A tryptophan on one of the target's helices offers a binder a broad, flat ring to gather around, with a pairable β-strand close by. The target is a stress-response A/B barrel domain-containing protein from unclassified Acidobacteriota, possibly one domain of it, and the binder is an 88-residue miniprotein.

Target sequence: MIQHIVLFTPKADLPAATRQAFAGHVTDTLAASPAISRYTVGRRVDIDAGYQRSAGDKVYEYAAVLEFDDRDRLIAYLNDPTHARLGNAFWEYCESCVVCEVDLSAPLV

Starting binder: MEETVFHIEFESEKAKNDLLEFLKENIKSFEILKEEEKFLKFSIPSEDIKDFNNKMFSQKDEKGTSFLIRLHTGANLIMFTRRPKKSQ

Predicted starting complex, target first:
């Protein structure tokens, strides 16, 4: 079980219509992708607990968490032309983005 | 004039060197900002980012695996940010 985790911040000066279209593109791609077992997309919640002092200036407005049964399913998603189109949209409309993968089945140590 | 800055931590030195070779062979303008055994920080003009992504997707190995996939599977972390043009 693999999680593909994407933290991202759209460009601050995107026109509202463009921002809405980008959000729709994200959800449409994820909902339509046969390799994805489960996904969530959400906006950042501001919690006044001092976390920002520890994180410095890196603030991401959204998180998408995609779950795949295995590595082959993740690779199939990455190979899909619909993913390539979404990736281009991220590179065009986002100010910043972080991507990592974690294995939920692996021992922590 | 805007630049996109990549920060990538790799699983291996080979994965890092593969990206360096890809940049040298395919990307007309890039700058290496920091390099370590398993780490690369570099910039590309933001206007070239679509070309960069398309070339990563279209370059395939003998198994048909794109360089985009090899980068994702060879990296522990991929991050990008934008760097605005300096004011006059």
């Amino acid at each position: 079980m693999i999680q593909h985790i994407v933290l991202f911040t759209p460009k601050a000066d995107l026109p509202a219509a463009t921002r809405q279209a980008f959000a729709g593109h994200v959800t449409d791609t994820l909902a339509a992708s046969p390799a994805i077992s489960r996904y969530t997309v959400g906006r950042r919640v501001d919690i006044d607990a001092g976390y920002q002092r520890s994180a410095g200036d890196k603030v991401y407005e959204y998180a998408a968490v995609l779950e795949f049964d295995d590595r082959d399913r993740l690779i199939a998603y990455l190979n899909d032309p619909t993913h390539a189109r979404l990736g281009n949209a991220f590179w065009e409309y986002c100010e910043s983005c972080v991507v990592c993968e974690v294995d939920l089945s692996a021992p922590l140590v | 004039m805007e630049e996109t800055v990549f920060h990538i931590e790799f699983e291996s030195e080979k994965a890092k060197n593969d990206l360096l070779e890809f940049l040298k062979e395919n990307i007309k303008s890039f700058e290496i900002l920091k390099e370590e055994e398993k780490f690369l920080k570099f910039s590309i003009p933001s206007e070239d980012i679509k070309d960069f992504n398309n070339k990563m997707f279209s370059q395939k190995d003998e198994k048909g695996t794109s360089f985009l996939i090899r980068l994702h599977t060879g990296a522990n972390l991929i991050m990008f940010t934008r760097r605005p043009k300096k004011s006059q």

That tryptophan is W91. At the start, the binder's helix 2 lies against it, helix 3 meets target L78 and N79, and strand 4 pairs with the target strand running from E95 to V99. Each mutant is built on, and compared with, the best design so far, called the reference. All structures and binding outcomes here are computed, and none is measured.

## Mutant 1: K50L+I78M

Binder K50 in helix 2 forms a salt bridge with target E92, and I78 in strand 4 hydrogen-bonds to target V99, backbone to backbone. Per the model, the pair probably leaves affinity about the same, so the reference stays. L50 rests against target N88, perhaps offsetting the lost bridge. M78 keeps the backbone bond, which needs no particular side chain.

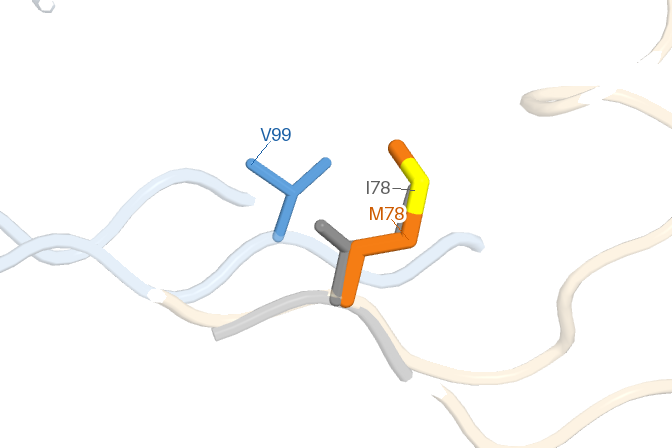
I78M beside target V99, with the old side chain gray, the new one orange and the target blue. In every panel, a dashed line is a polar contact in that particular model; the description keeps to bonds found in a majority of the models.

## Mutant 2: L77K+F80L

In strand 4, binder L77 grazes target V98 and V99, while F80 lies against target W91, C94, S96 and C97. The predicted effect on binding is negative, and both are dropped. The model cannot place this binder with confidence, so any explanation is tentative: a charge beside valines or the loss of a ring could be responsible.

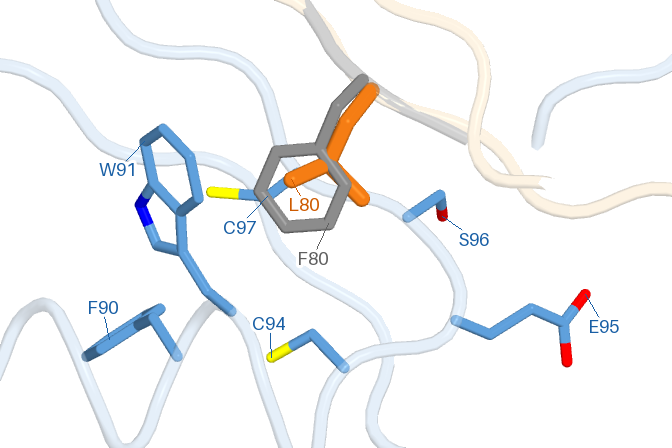
F80L with target F90, W91 and C94 through C97.

## Mutant 3: I69V+F80W

Binder I69 in helix 3 touches target L78 and N79, and F80 sits beside target W91. In the model, these mutations seem strongly favorable to binding, and they become the reference. W80 adds target E95 to its contacts, V69 adds target I75, and binder F57 now reaches target N79, D80 and P81. A larger ring and a trimmed helix side chain may seat the binder better, though their shares cannot be separated.

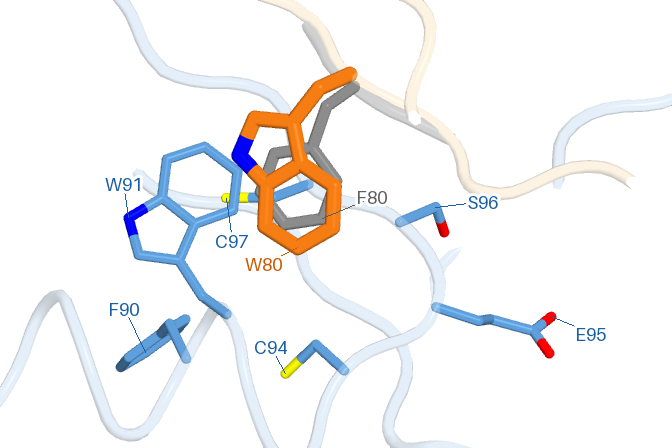
F80W with target F90, W91 and C94 through C97.

## Mutant 4: F57R+H72L+R82F

Binder F57 in helix 2 covers target N79, D80, P81 and A84, and H72 in helix 3 touches target L78. R82 in strand 4 lies along target K11 and E95 and hydrogen-bonds to the target's W91 backbone. Compared with the reference, the mutant is predicted to reduce affinity and is set aside. L72 keeps its contact, but R57 retains only A84 and F82 loses the W91 bond. The backbone bonds from binder loop residues G64 and S66 to target N79 also vanish, probably adding to the cost.

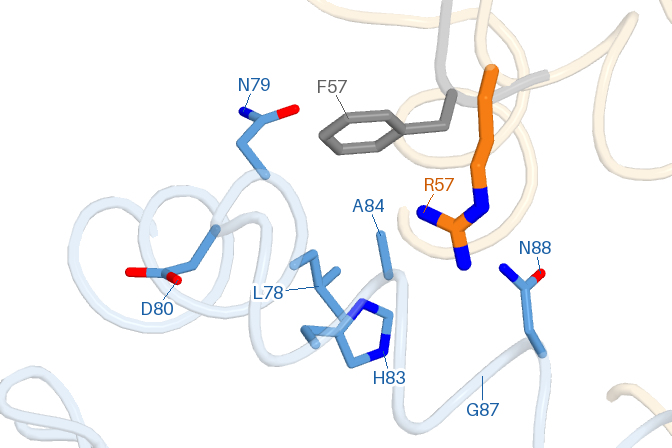
F57R with target N79, D80, A84 and their neighbors.

## Mutant 5: F6V+F57S+S66G+I78Y

Binder F6 in strand 1 touches target W91, F57 spans target N79 to A84, S66 bonds to N79, and I78 pairs with target V99. Per the model, this set probably lowers affinity, and it is discarded. Y78 gains side-chain contact with V99, but V6 and G66 lose their hold and S57 only brushes A84. The smaller residues likely leave too much surface uncovered.

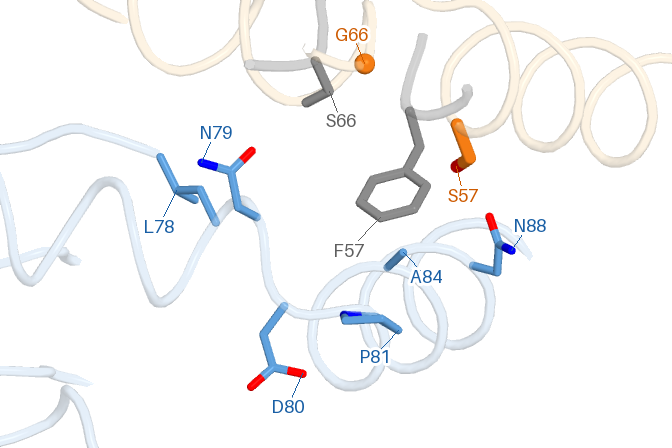
F57S and S66G with target L78 through P81, A84 and N88.

## Mutant 6: F6L+F57Y+I78V+R82K

Binder F6, F57 and I78 change again, along with R82, the neighbor of target K11 and E95. The computed effect on binding is about neutral, so the reference is unchanged. K82 preserves arginine's contacts and adds a bond to the target's C94 backbone, and V78 keeps the strand pairing. L6 only skims target W91, and Y57 keeps just target A84. Retaining each side chain's chemical character may be why so little changes.

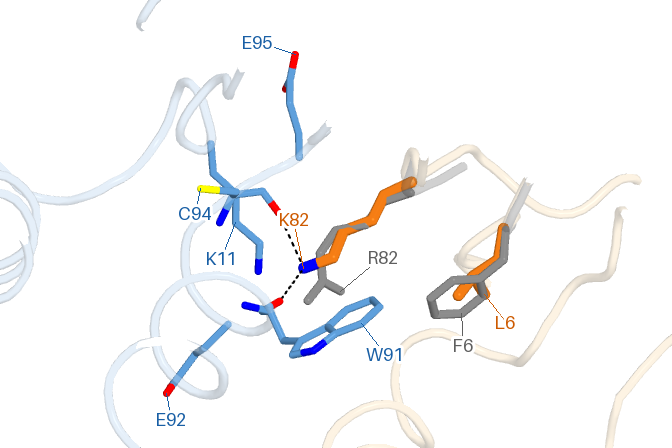
R82K and F6L with target K11, W91, E92, C94 and E95.

## Mutant 7: L68Y+W80I

Binder L68 in helix 3 lightly touches target L78 and H83, while W80 spreads across target W91 and C94 through C97. This pair appears strongly unfavorable to predicted binding and is not kept. Y68 gains a hydrogen bond to H83, but I80 holds only C97, and binder F57 slips off target N79, D80 and P81. The missing ring is a likely cause, though extra bulk at 68 may also displace the binder.

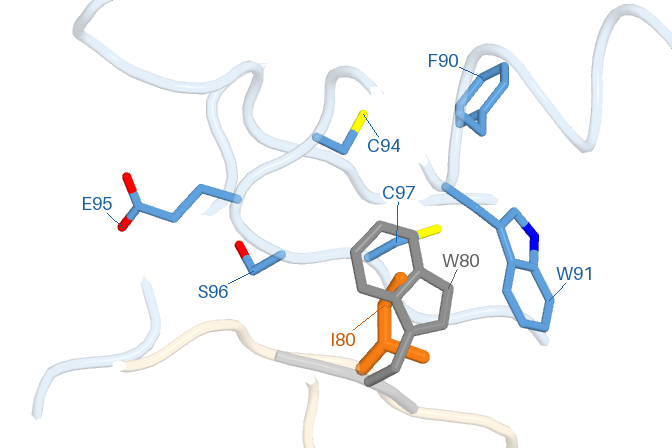
W80I with target F90, W91 and C94 through C97.

## Mutant 8: F57V+N76M+L77G+M79R

Binder F57 covers its patch around target P81. In strand 4, N76 grazes target V99 and C100, while L77 and M79 rest on target V98. The mutant is predicted to bind more weakly than the reference, which stays. R79 gains a salt bridge with target D57, but G77 leaves V98, V57 keeps only target A84, and the loop's backbone bonds to target N79 break. The new charge pair apparently cannot repay those losses.

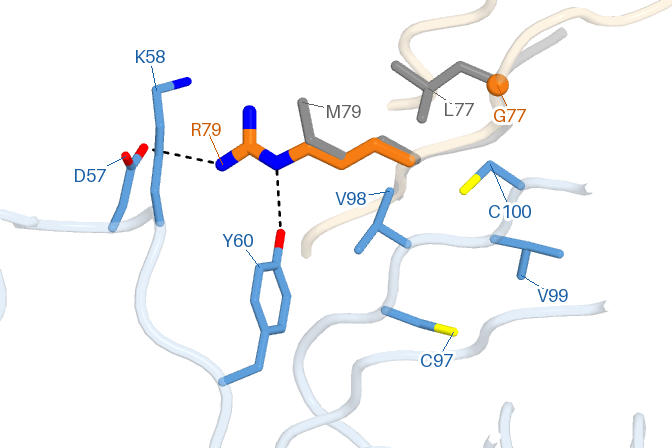
M79R and L77G with target D57, K58, Y60 and C97 through C100.

## Mutant 9: V69I+R82E

Binder V69 touches target I75, L78 and N79, and R82 sits near the like charge of target K11. Per the model, these mutations probably lower affinity sharply, and neither is retained. E82 does form a salt bridge with K11, but it cannot donate a hydrogen bond to the target's W91 backbone. I69 loses L78, and the loop's backbone bonds to N79 disappear. These losses seem to outweigh the tidier pairing of charges.

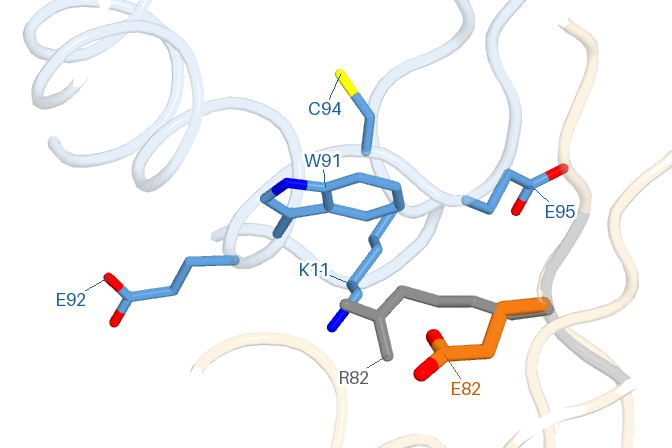
R82E with target K11, W91, E92, C94 and E95.

## Mutant 10: N53H+M79E

Binder N53 in helix 2 hydrogen-bonds to target N88 and W91, and M79 touches target V98. The predicted effect on binding is positive, making this the reference. H53 lies against target G87, N88 and W91, bonding to W91 and the target's A84 backbone. E79 keeps V98 while adding a salt bridge to target K58 and a hydrogen bond to target Y60. Each plausibly helps by combining close packing with polar bonds.

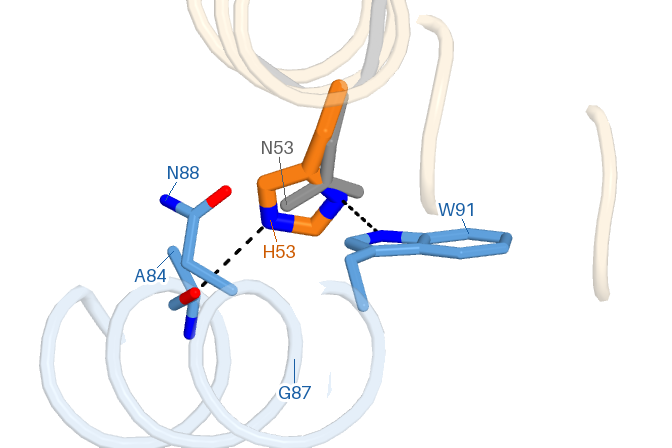
N53H with target A84, G87, N88 and W91.

## Mutant 11: T4V+E11K+T81H

Binder T4 in strand 1 and E11 in a loop have no lasting target contact, while T81 in strand 4 bonds to the target's E95 backbone. The set seems favorable to modelled binding and is carried forward. H81 lies against target S96, V4 brushes target W91, and the binder's K11 stays clear. Binder R82 also gains a bond to the target's C94 backbone, so a snugger strand end may explain the gain.

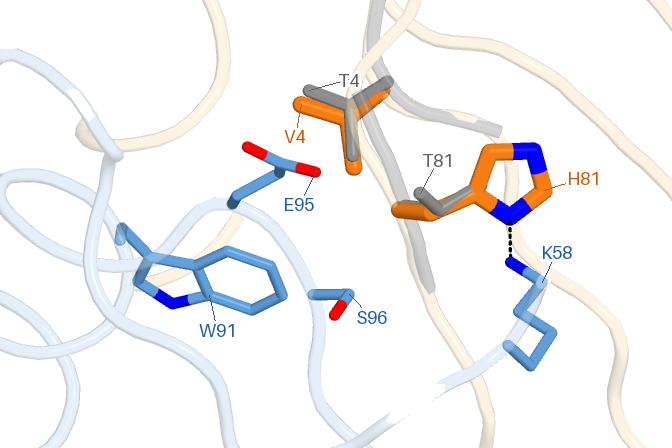
T81H and T4V with target K58, W91, E95 and S96.

## Mutant 12: F6L+H53Y+F67M+V69M

Binder F6 touches target W91, H53 bonds to target A84 and W91, and V69 meets target I75, L78 and N79. Its helix 3 neighbor F67 makes no stable contact. Compared with the reference, the mutant is predicted to reduce affinity greatly and is dropped. Y53 still fits against the target helix but loses histidine's hydrogen bonds. M69 keeps its partners, yet the loop's backbone bonds to N79 go, perhaps because a longer side chain pushes the loop away.

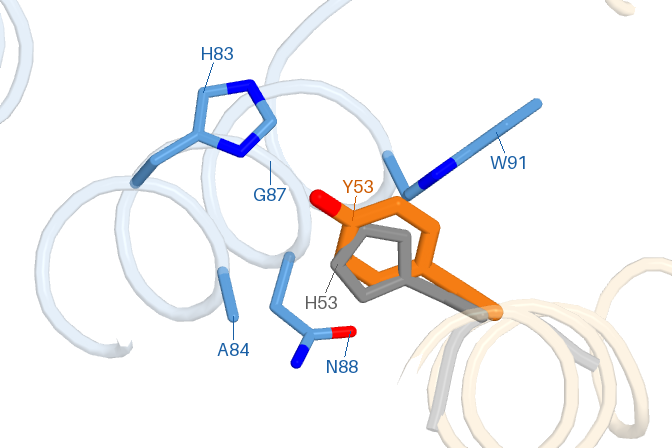
H53Y with target H83, A84, G87, N88 and W91.

## Mutant 13: I78L+E79L

Binder I78 pairs with target V99, and E79 touches target V98, its salt bridge not evident in this reference. Per the model, the two leucines probably lower affinity, so the reference stands. Both contacts survive and explain little. Leucine cannot pair with nearby target K58, and binder E2 now approaches the like charge of target E95, either of which might matter.

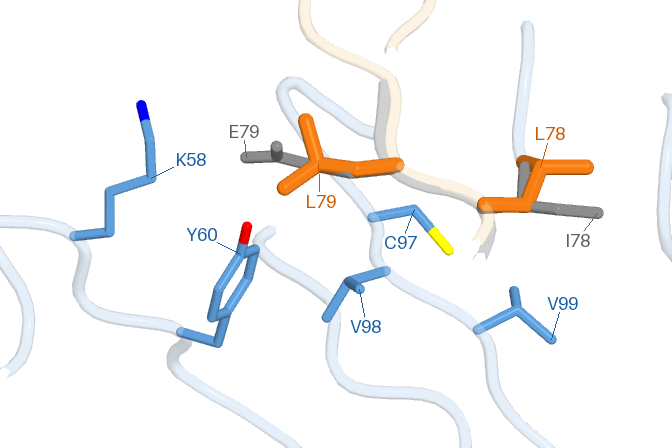
E79L and I78L with target K58, Y60 and C97 through V99.

## Mutant 14: L68F+I78M

Binder L68 skims target L78 and H83, and I78 makes its backbone bond to target V99. The predicted effect on binding is strongly negative, and both are discarded. M78 keeps the bond. F68 presses against H83 while binder F57 loses target D80 and P81, much as in mutant 7. Since I78M was tolerated in mutant 1, a ring wedged in at 68 is the likelier cause.

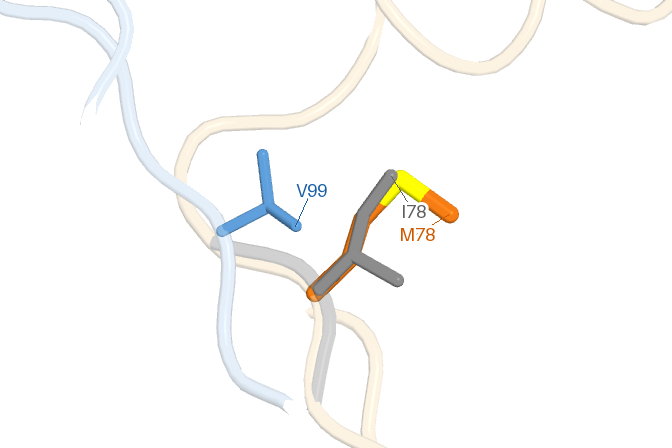
I78M beside target V99.

## Mutant 15: S29N+K50F+H72I+T73I

Binder S29, in a loop, makes no regular contact, and K50 forms a salt bridge with target E92. In helix 3, H72 touches target L78 and T73 touches target R71. These mutations appear favorable to predicted binding and become the reference. F50 spans target N88, W91 and E92, I72 keeps L78, I73 moves to target I75, and N29 stays free. Broader nonpolar contact probably outweighs the salt bridge.

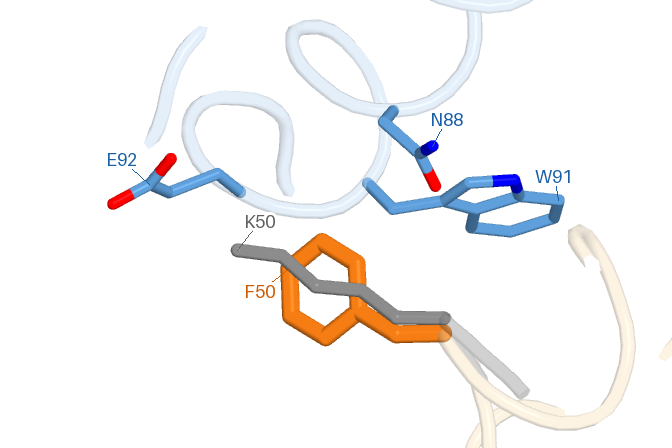
K50F with target N88, W91 and E92.

## Mutant 16: F57A+I73V+L77M+E79Y

Binder F57 covers target N79 through P81 and A84, I73 touches target I75, and L77 and E79 meet target V98, with E79 again bridging to target K58. The mutant is predicted to bind far more weakly than the reference and is set aside. M77 keeps V98, and Y79 lies against K58 and target Y60 without the charge pair. A57 loses contact and V73 nearly does, so lost packing likely compounds the lost bridge.

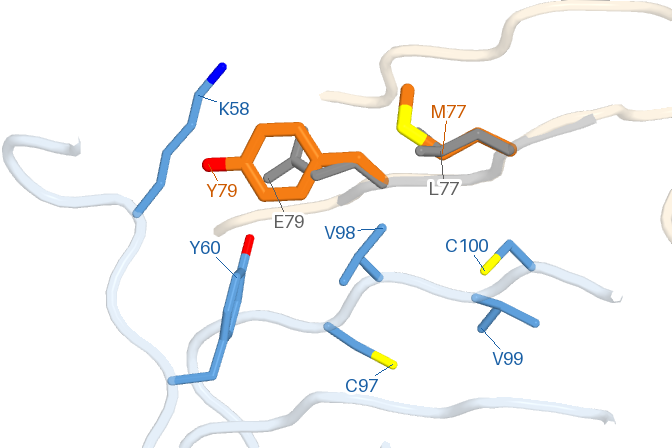
E79Y and L77M with target K58, Y60 and C97 through C100.

## Mutant 17: F6L+E9F+S58A+T65I

Binder F6 touches target W91, and T65 in the loop brushes target I75 and N79. E9 in strand 1 and S58 in helix 2 have no persistent contact. Per the model, this set probably boosts affinity, and it becomes the reference. I65 settles against I75, and binder V4 closes on W91 as L6 recedes. F9 and A58 still make no contact, so covering I75 is the most visible explanation, though it is not isolated.

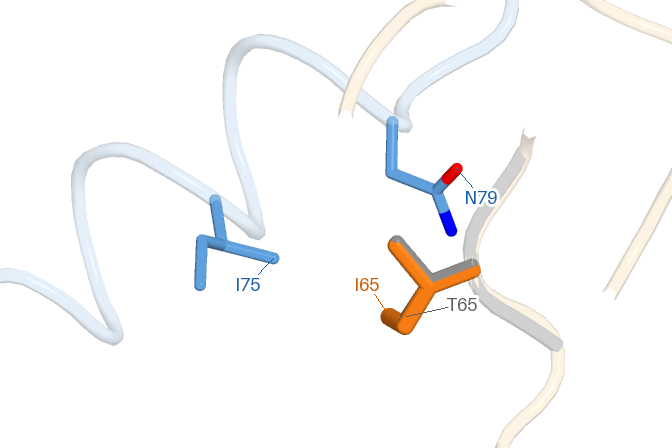
T65I with target I75 and N79.

## Mutant 18: F50I+H53Y+W80F

Binder F50, H53 and W80 all touch target W91, and W80 now reaches target F90 too. The predicted effect on binding is negative, so the reference stays. I50 retains only target N88, Y53 again lacks histidine's hydrogen bonds, and F80 falls short of F90. Each plausibly loosens the grip around W91.

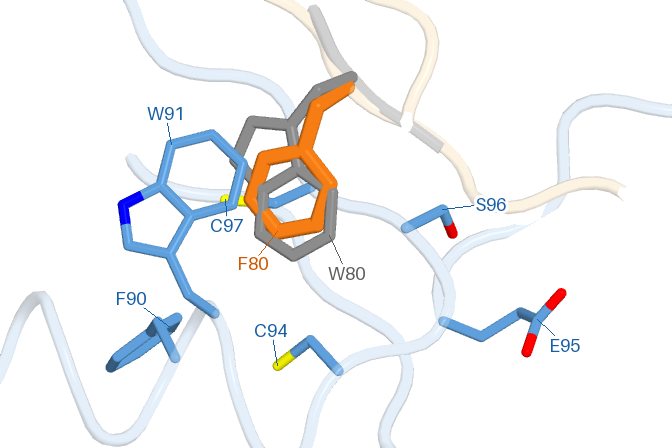
W80F with target F90, W91 and C94 through C97.

## What the target favors

The best design is mutant 17, which also carries the mutations of mutants 3, 10, 11 and 15. It is predicted to bind far better than the start, with a confidently modelled interface.

Final binder: MEEVVLHIFFKSEKAKNDLLEFLKENIKNFEILKEEEKFLKFSIPSEDIFDFHNKMFAQKDEKGISFLVRLIIGANLIEWHRRPKKSQ

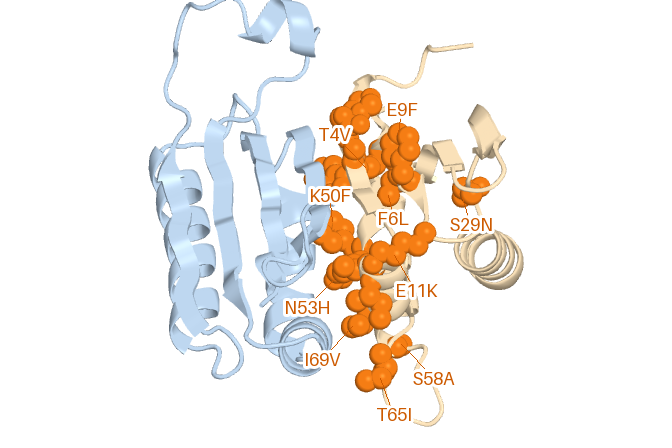
The final complex, with the target pale blue, the binder pale orange and side chains that differ from the start as orange spheres.

Because mutations came in groups, the advice for any one position is an inference. Around target W91, the predictions favor tryptophan at binder position 80, phenylalanine at 50 and a hydrogen-bonding histidine at 53, supported by V4 and I49. Along the target strand, they favor backbone pairing through binder 78, 80 and 82, with leucine at 77 against target V98, glutamate at 79 near target K58, and arginine or lysine at 82 to bond to the target backbone.

Near target I75, L78 and N79, they favor aliphatic side chains at binder 65, 72 and 73, a compact valine at 69, and an aromatic ring at 57 reaching target A84. They disfavor rings at 68, smaller residues at 57 or 80, tyrosine at 53, glutamate at 82, and changes that pull binder G64 and S66 away from target N79.